Editing a minibinder against a Sel1 repeat protein

The target is a Sel1 repeat family protein from Bacteroidota, possibly a single domain of it.

Target sequence: MITYNFSYAQVDLDKGLQAFDAKNYKQAFSTLKPYAEKGNCLAQYVIGFSYQYGLSVTTNDSLARHWLLLAAEQKQTNAMGPLAANLMSASDEQPDYIIKAYMWAVLAAEYLPSQRMASTRYVIKGYLKPEQLDAANKLIDEYKLKWKDKQNCPQ

Starting binder sequence: DEIDEAEEEIIEEYLEYYEETTKDGTPEEQKKAMIEVLEALSEYGIDMSPSEFDVLLFRRRRR

This is the structural model for those sequences.
């Protein structure tokens, strides 16, 4: 008997990612959602990004934050910028979110330097009080230490 | 510096256009307008992600 069950799982994930790259957002979402639920960090990024920007689904900031955080915690570098923006936007209602918004923007710039977040993080920094900046810097150091030898989320 | 100033001016013009055209828009109308703005910026050689756009928009709403 051929072992195509293992092949189907990898092929389905790849097809979902290819659909996302081709901007076929409905196919990407439906294909990748089960993989995101099982902890695949790339799929989690795609699902979170889709909720954040309404790609085939109605926007939902809370769901976007949930999925983007799961991806970012696995060092999915593409999720860090969108998560920073999500937290910053929510900081009007949840003021301490600005601390993590800045933290994720700094980590995005560190691990994906081709993004323009390097200049955008300074915009976010301007909204932190000194004690909030100190808290953010401690969190940044903690993540850098935790991730010292960790590879980025597999592509 | 001169390149940065020209780029900033173009970005600011599109942010203003976005806010004017989406002021009373639904979330879906806002998403469509953002995509159109990002595409227009790309034609000027300004490659901006949606998250960077959101950060700049957040700042604009605070002034």
């Amino acid at each position: 008997m051929i072992t195509y069950n293992f092949s189907y799982a990898q092929v389905d994930l790849d097809k979902g990612l290819q659909a996302f790259d081709a901007k076929n957002y409905k196919q990407a979402f439906s294909t990748l959602k089960p993989y995101a639920e099982k902890g695949n960090c790339l799929a989690q990024y795609v699902i979170g990004f889709s909720y954040q920007y309404g790609l085939s689904v109605t926007t939902n900031d809370s769901l976007a934050r949930h999925w983007l955080l799961l991806a970012a915690e696995q060092k999915q570098t593409n999720a860090m910028g969108p998560l920073a923006a999500n937290l910053m936007s929510a900081s009007d209602e949840q003021p301490d979110y600005i601390i993590k918004a800045y933290m994720w923007a700094v980590l995005a710039a560190e691990y994906l330097p081709s993004q323009r977040m390097a200049s955008t993080r300074y915009v976010i920094k301007g909204y932190l009080k000194p004690e909030q900046l100190d808290a953010a810097n401690k969190l940044i150091d903690e993540y850098k230490l935790k991730w010292k030898d960790k590879q980025n989320c597999p592509q | 510096d001169e390149i940065d100033e020209a780029e900033e001016e173009i970005i600011e013009e599109y942010l203003e256009y976005y806010e004017e055209t989406t002021k009373d828009g639904t979330p879906e109308e806002q998403k469509k307008a953002m995509i159109e703005v990002l595409e227009a910026l790309s034609e000027y050689g300004i490659d901006m992600s949606p998250s960077e756009f959101d950060v700049l928009l957040f700042r604009r709403r605070r002034r």

Every structure and outcome here is a computed prediction, and none comes from a laboratory measurement.

Trial 1. Q: Binder V55, in helix 3, nestles among target M88, T120, V123 and I124. Does V55A make this a weaker binder? A: Yes, far weaker by prediction, and the binder can no longer be placed reliably. Alanine is probably too small to fill this largely hydrophobic patch.

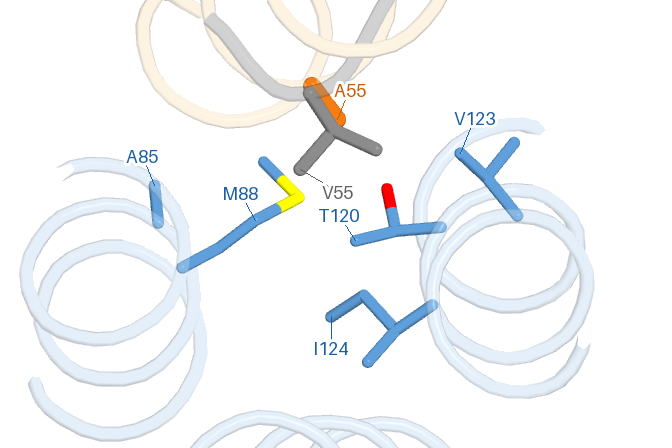
V55A beside target M88, T120, V123 and I124, with the old side chain gray, the new one orange and target residues blue. These views use one predicted model apiece and draw its polar contacts as dashes; the description keeps to bonds found in a majority of the models.

Trial 2. Q: Binder E28, in helix 2, grazes target G54, while E52, in helix 3, lies against target R116 and M117 and hydrogen-bonds to their backbone. Good or bad for binding: E28F+E52Q? A: Bad, as modelled. F28 finds no lasting contact, Q52 rests on target T120 without the backbone bonds, and binder K31 loses its bond to target G54. Neutral glutamine may accept hydrogen bonds less well than a carboxylate, but either edit could be responsible.

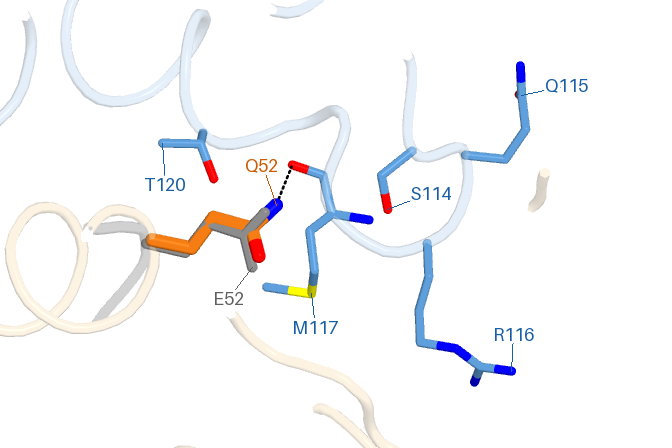
E52Q beside target R116, M117 and T120.

Trial 3. Q: E52D shortens the binder acid that reaches the backbone of target R116 and M117. Gain, loss or wash? A: A predicted wash, so the starting design stays. D52 touches target R116 and hydrogen-bonds to T120, while binder K31 loses its bond to target G54. The new bond may roughly offset those given up.

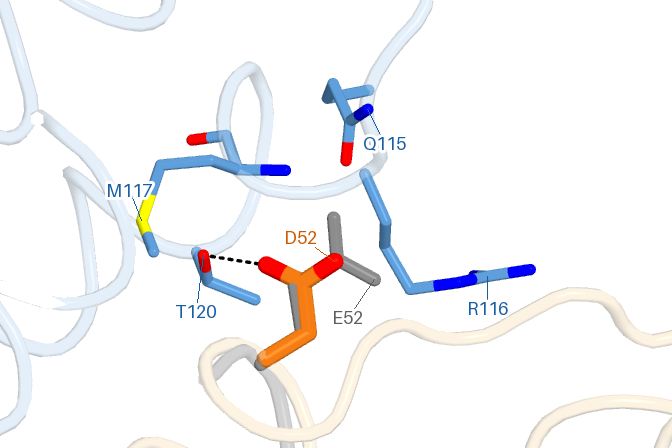
E52D beside target R116, M117 and T120.

Trial 4. Q: Binder E28 skims target G54, and R59, in helix 3, leans on target V123. Which way does affinity move with E28W+R59Q? A: Downward, in the prediction. Q59 still meets target V123, and W28 holds on to nothing. Neither large aromatic at position 28 has found a partner, though the contacts do not explain this drop.

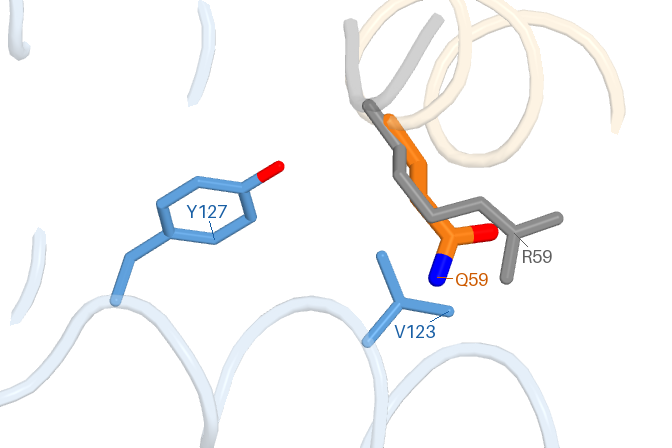
R59Q beside target V123 and Y127.

Trial 5. Q: Binder P50, early in helix 3, sits against target Y53, and E52 bonds to the backbone of target R116 and M117. Does P50F+E52R hold the target more firmly than the best design so far? A: No, much less firmly by prediction, with no dependable binding arrangement. Arginine brings positive charge near target R116, and phenylalanine replaces a compact, rigid residue with a bulky one. Either could disrupt the fit.

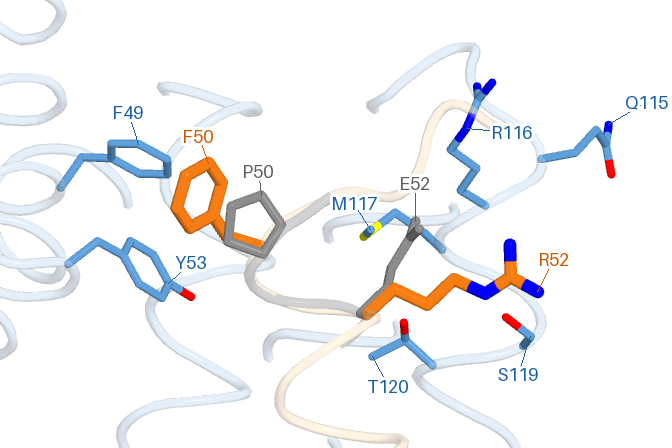
P50F+E52R beside target F49, Y53, R116 and M117.

Trial 6. Q: Binder E2, in the N-terminal loop, has no stable contact with the target. What affinity change is expected for E2I? A: None to speak of, and the edit is not kept. I2 only brushes target Q115, probably burying too little surface to matter.

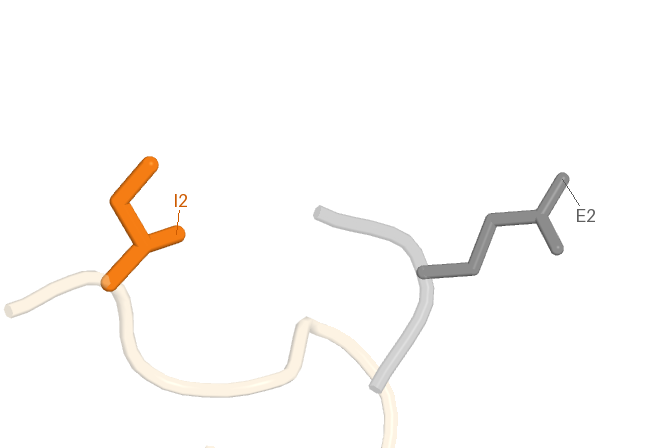
E2I, with the old binder laid onto the new pose and no target residue near enough to draw.

Trial 7. Q: Binder E52 engages target R116 and M117, and V55 fits among target M88, T120, V123 and I124. Is E52D+V55A a weaker binder? A: Yes, it is predicted to be weaker, and its placement is uncertain. E52D alone was neutral and V55A alone very damaging, so the missing valine bulk is the likely cause.

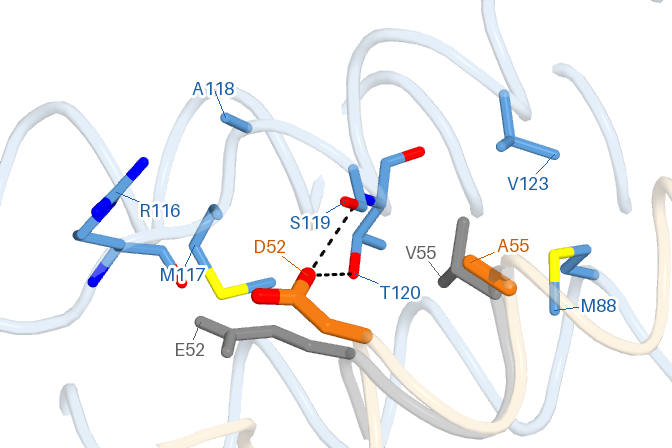
E52D+V55A beside target M88, R116, M117, T120 and V123.

Trial 8. Q: Binder E7, in helix 1, forms a salt bridge with target R116. Binder K31, in helix 2, lies along target Y53 and G54 and bonds to the G54 backbone. Is E7T+K31L good or bad for binding? A: Bad, the prediction says. T7 loses touch with the target, L31 meets target L55, and binder D54 settles against target Y53. These nonpolar contacts may not repay the lost salt bridge and hydrogen bond.

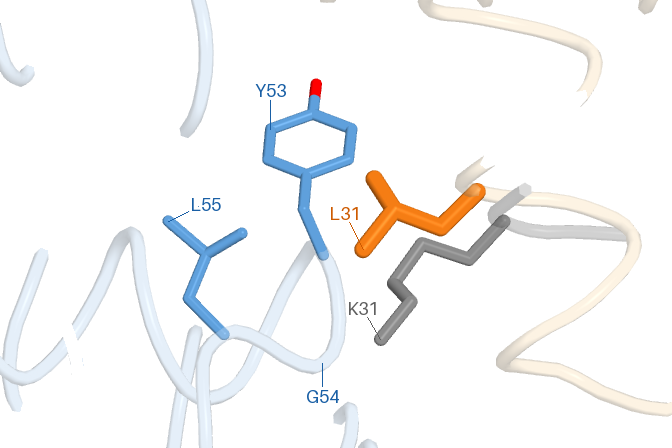
K31L beside target Y53, G54 and L55.

Trial 9. Q: Binder E28 just reaches target G54, whose backbone bonds to binder K31, and K31 also touches target Y53. Is E28Q+K31F a gain, a loss or a wash? A: A predicted gain, and this becomes the best design so far. Q28 takes over the bond to the target G54 backbone, while F31 lies against target F49, Y53 and L55. Binder D54 also rests on target Y53, although binder S51 loses its backbone bond to that tyrosine. The pair plausibly divides the work, with the amide donating a hydrogen bond and the ring covering hydrophobic surface, but neither edit is tested alone.

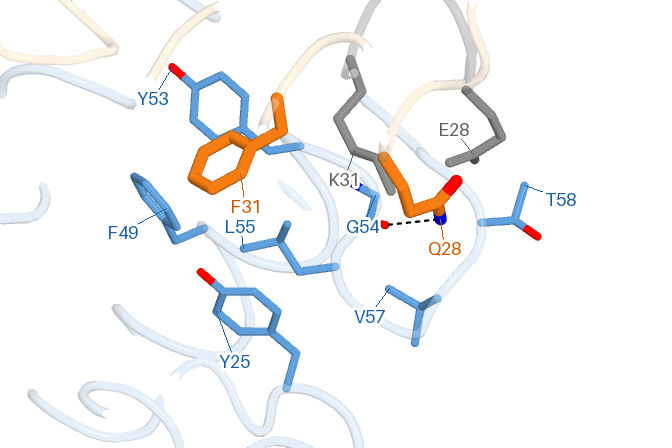
E28Q+K31F beside target F49, Y53, G54 and L55.

Trial 10. Q: Binder E52 now bonds to target S114 and the M117 backbone, next to R116. Binder R62, in helix 3, forms a salt bridge with target D92, bonds to S91 and the M88 backbone, and touches Y127. Where does affinity go with E52R+R62Y? A: Sharply downward by prediction, leaving no trustworthy model of the complex. Tyrosine cannot reproduce the salt bridge, and arginine at position 52 may again be repelled by target R116. Their separate costs are unknown.

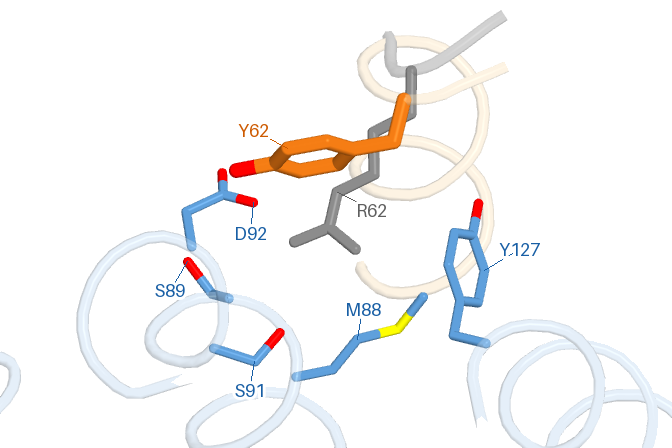
R62Y beside target M88, S91, D92 and Y127, with the variant laid onto the earlier design's pose.

Trial 11. Q: Binder F31 covers target F49, Y53 and L55, and V55 contacts target A85, M88, T120, V123 and I124. Does F31I+V55Q grip more firmly than the best design so far? A: No, the predicted grip is far looser, and the binder's position is unresolved. Isoleucine lacks the broad ring, and glutamine puts a polar amide into a mostly nonpolar site. The second fits the idea that position 55 needs hydrophobic bulk, though both may contribute.

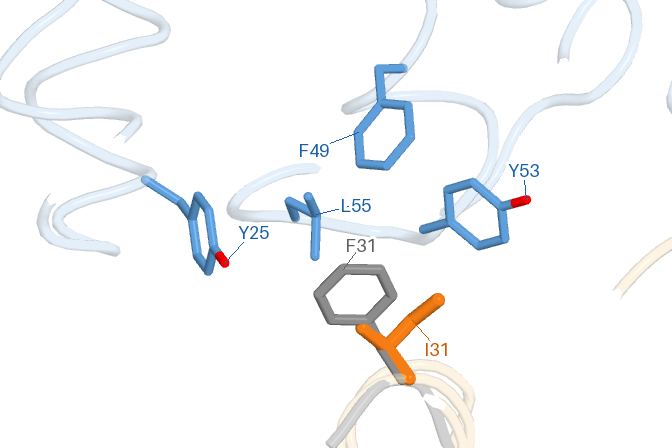
F31I beside target F49, Y53 and L55, with the variant laid onto the earlier design's pose.

Trial 12. Q: Binder E52 contacts target S114, R116 and M117, while L56, in helix 3, makes glancing contact with target V123. What is the expected affinity change for E52D+L56M? A: A large decrease, with no reliable docking. The longer methionine might crowd the interface, but the old contacts do not account for so large a fall.

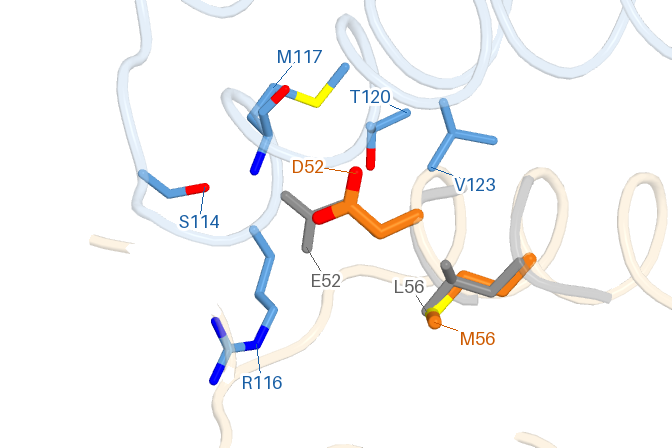
E52D+L56M beside target S114, R116, M117, T120 and V123, with the variant laid onto the earlier design's pose.

Trial 13. Q: Binder E52 still bonds to target S114 and the M117 backbone. Does E52D alone, now alongside Q28 and F31, weaken binding? A: No, predicted binding is stronger, and the edit is carried forward. D52 bonds to target T120 and the backbone of R116 and M117, while binder P50 loses contact with target F49. The shorter acid seems to combine bonds that it could only trade in trial 3, so its value apparently depends on the surrounding design. This also points to L56M, alone or in combination, as the trouble in trial 12.

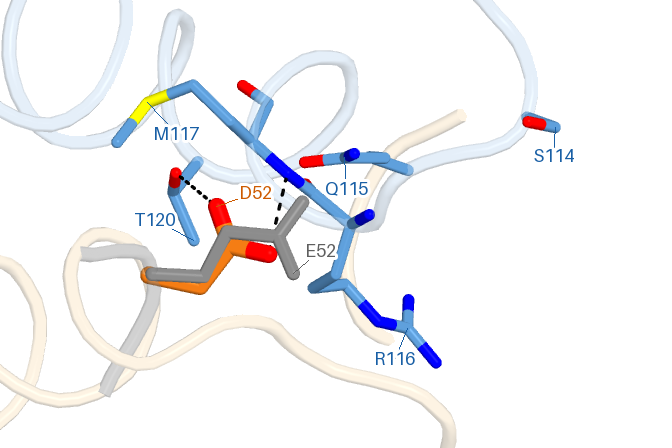
E52D beside target S114, R116, M117 and T120.

Trial 14. Q: Binder I35, in helix 2, lies just within reach of target K23, and R59 rests against target V123. Good or bad for binding: I35E+R59A? A: Good, by prediction, and both edits join the best design so far. E35 forms a salt bridge with target K23, and A59 meets target Y127. Binder F58 gains contact with target A85 and binder R62 bonds to the target M88 backbone, while binder M34 leaves target Y53. An acid suits the nearby lysine, and alanine may let helix 3 sit closer, but the credit cannot be divided.

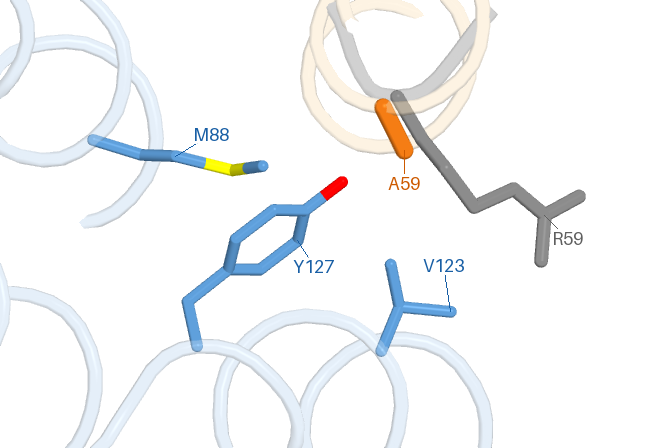
R59A beside target M88, V123 and Y127.

Trial 15. Q: Binder E2 now grazes target S119, and E13, in helix 1, has no regular partner on the target. Gain, loss or wash for E2I+E13A? A: A computed wash, and neither edit is kept. Neither new side chain stays in contact with the target, which suggests that these positions contribute little.

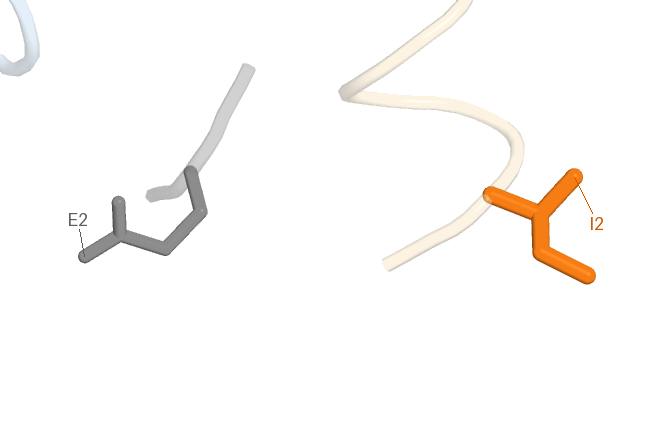
E2I, with the old binder laid onto the new pose and no target residue close enough to show.

Trial 16. Q: Binder F58, in helix 3, lies across target A85, M88 and S89. In which direction does F58Y move affinity? A: Predicted affinity stays put, and F58 remains. Y58 hydrogen-bonds to target D92 and reaches Y127, and the backbone of binder G45 bonds to target R116. However, binder R62 loses its bonds to target M88 and S91, and binder A59 leaves target Y127. Gains and losses appear to cancel.

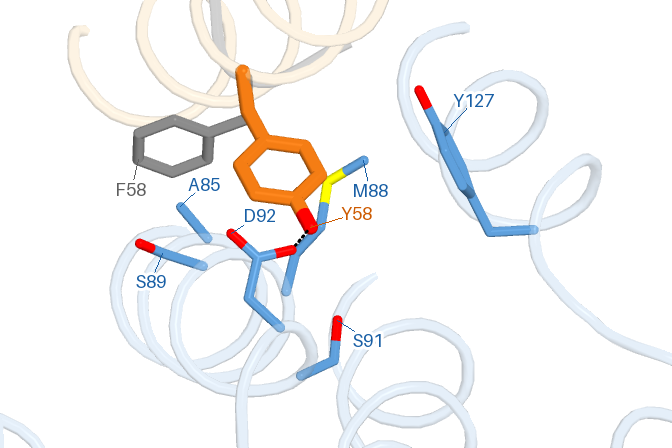
F58Y beside target A85, M88, S89, D92 and Y127.

Trial 17. Q: Binder E7 pairs with target R116, and S51, in helix 3, sits against target G81 and P82. Does E7A+S51Q bind more firmly than the best design so far? A: No, less firmly as modelled. A7 loses the salt bridge, Q51 touches the same residues as serine did, and binder F58 slips off target A85. Both trials that remove E7 fare worse, suggesting that its charge matters, though each includes a second edit.

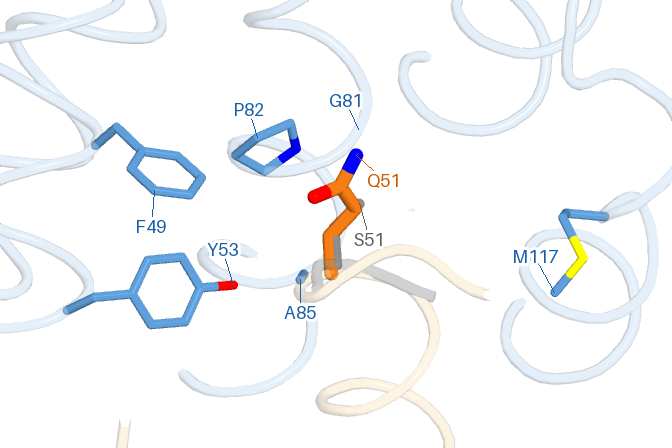
S51Q beside target G81, P82 and A85.

The best design overall comes from trial 14 and carries E28Q+K31F+I35E+E52D+R59A. It is predicted to bind far better than the starting design, with a confidently modelled interface.

Final binder sequence: DEIDEAEEEIIEEYLEYYEETTKDGTPQEQFKAMEEVLEALSEYGIDMSPSDFDVLLFARRRR

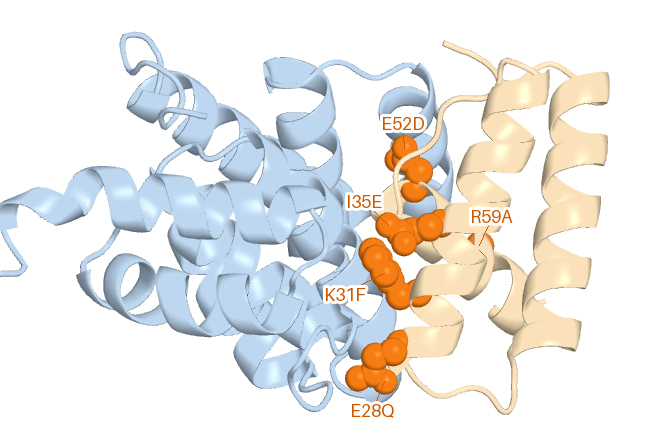
The whole final complex, with the target pale blue, the binder pale orange and side chains that differ from the start as orange spheres.

For this target, the predictions favor a hydrophobic center on binder helix 3. Valine at 55, the best-supported requirement, fills the patch around target M88, V123 and I124. Phenylalanine or tyrosine at 58 covers target M88 and S89, and a small alanine at 59 fits against target Y127. On binder helix 2, they favor an aromatic ring at 31 for target F49, Y53 and L55, together with glutamine at 28 for the target G54 backbone.

Around these patches, they favor matched polar groups: binder D52 for target R116, M117 and T120, binder E7 for target R116, binder E35 for target K23, and binder R62 for target D92. They argue against alanine at binder position 55 and, from paired edits only, against glutamine at 55, arginine at 52, methionine at 56, large aromatics at 28, and removing the charge at 7 or 62.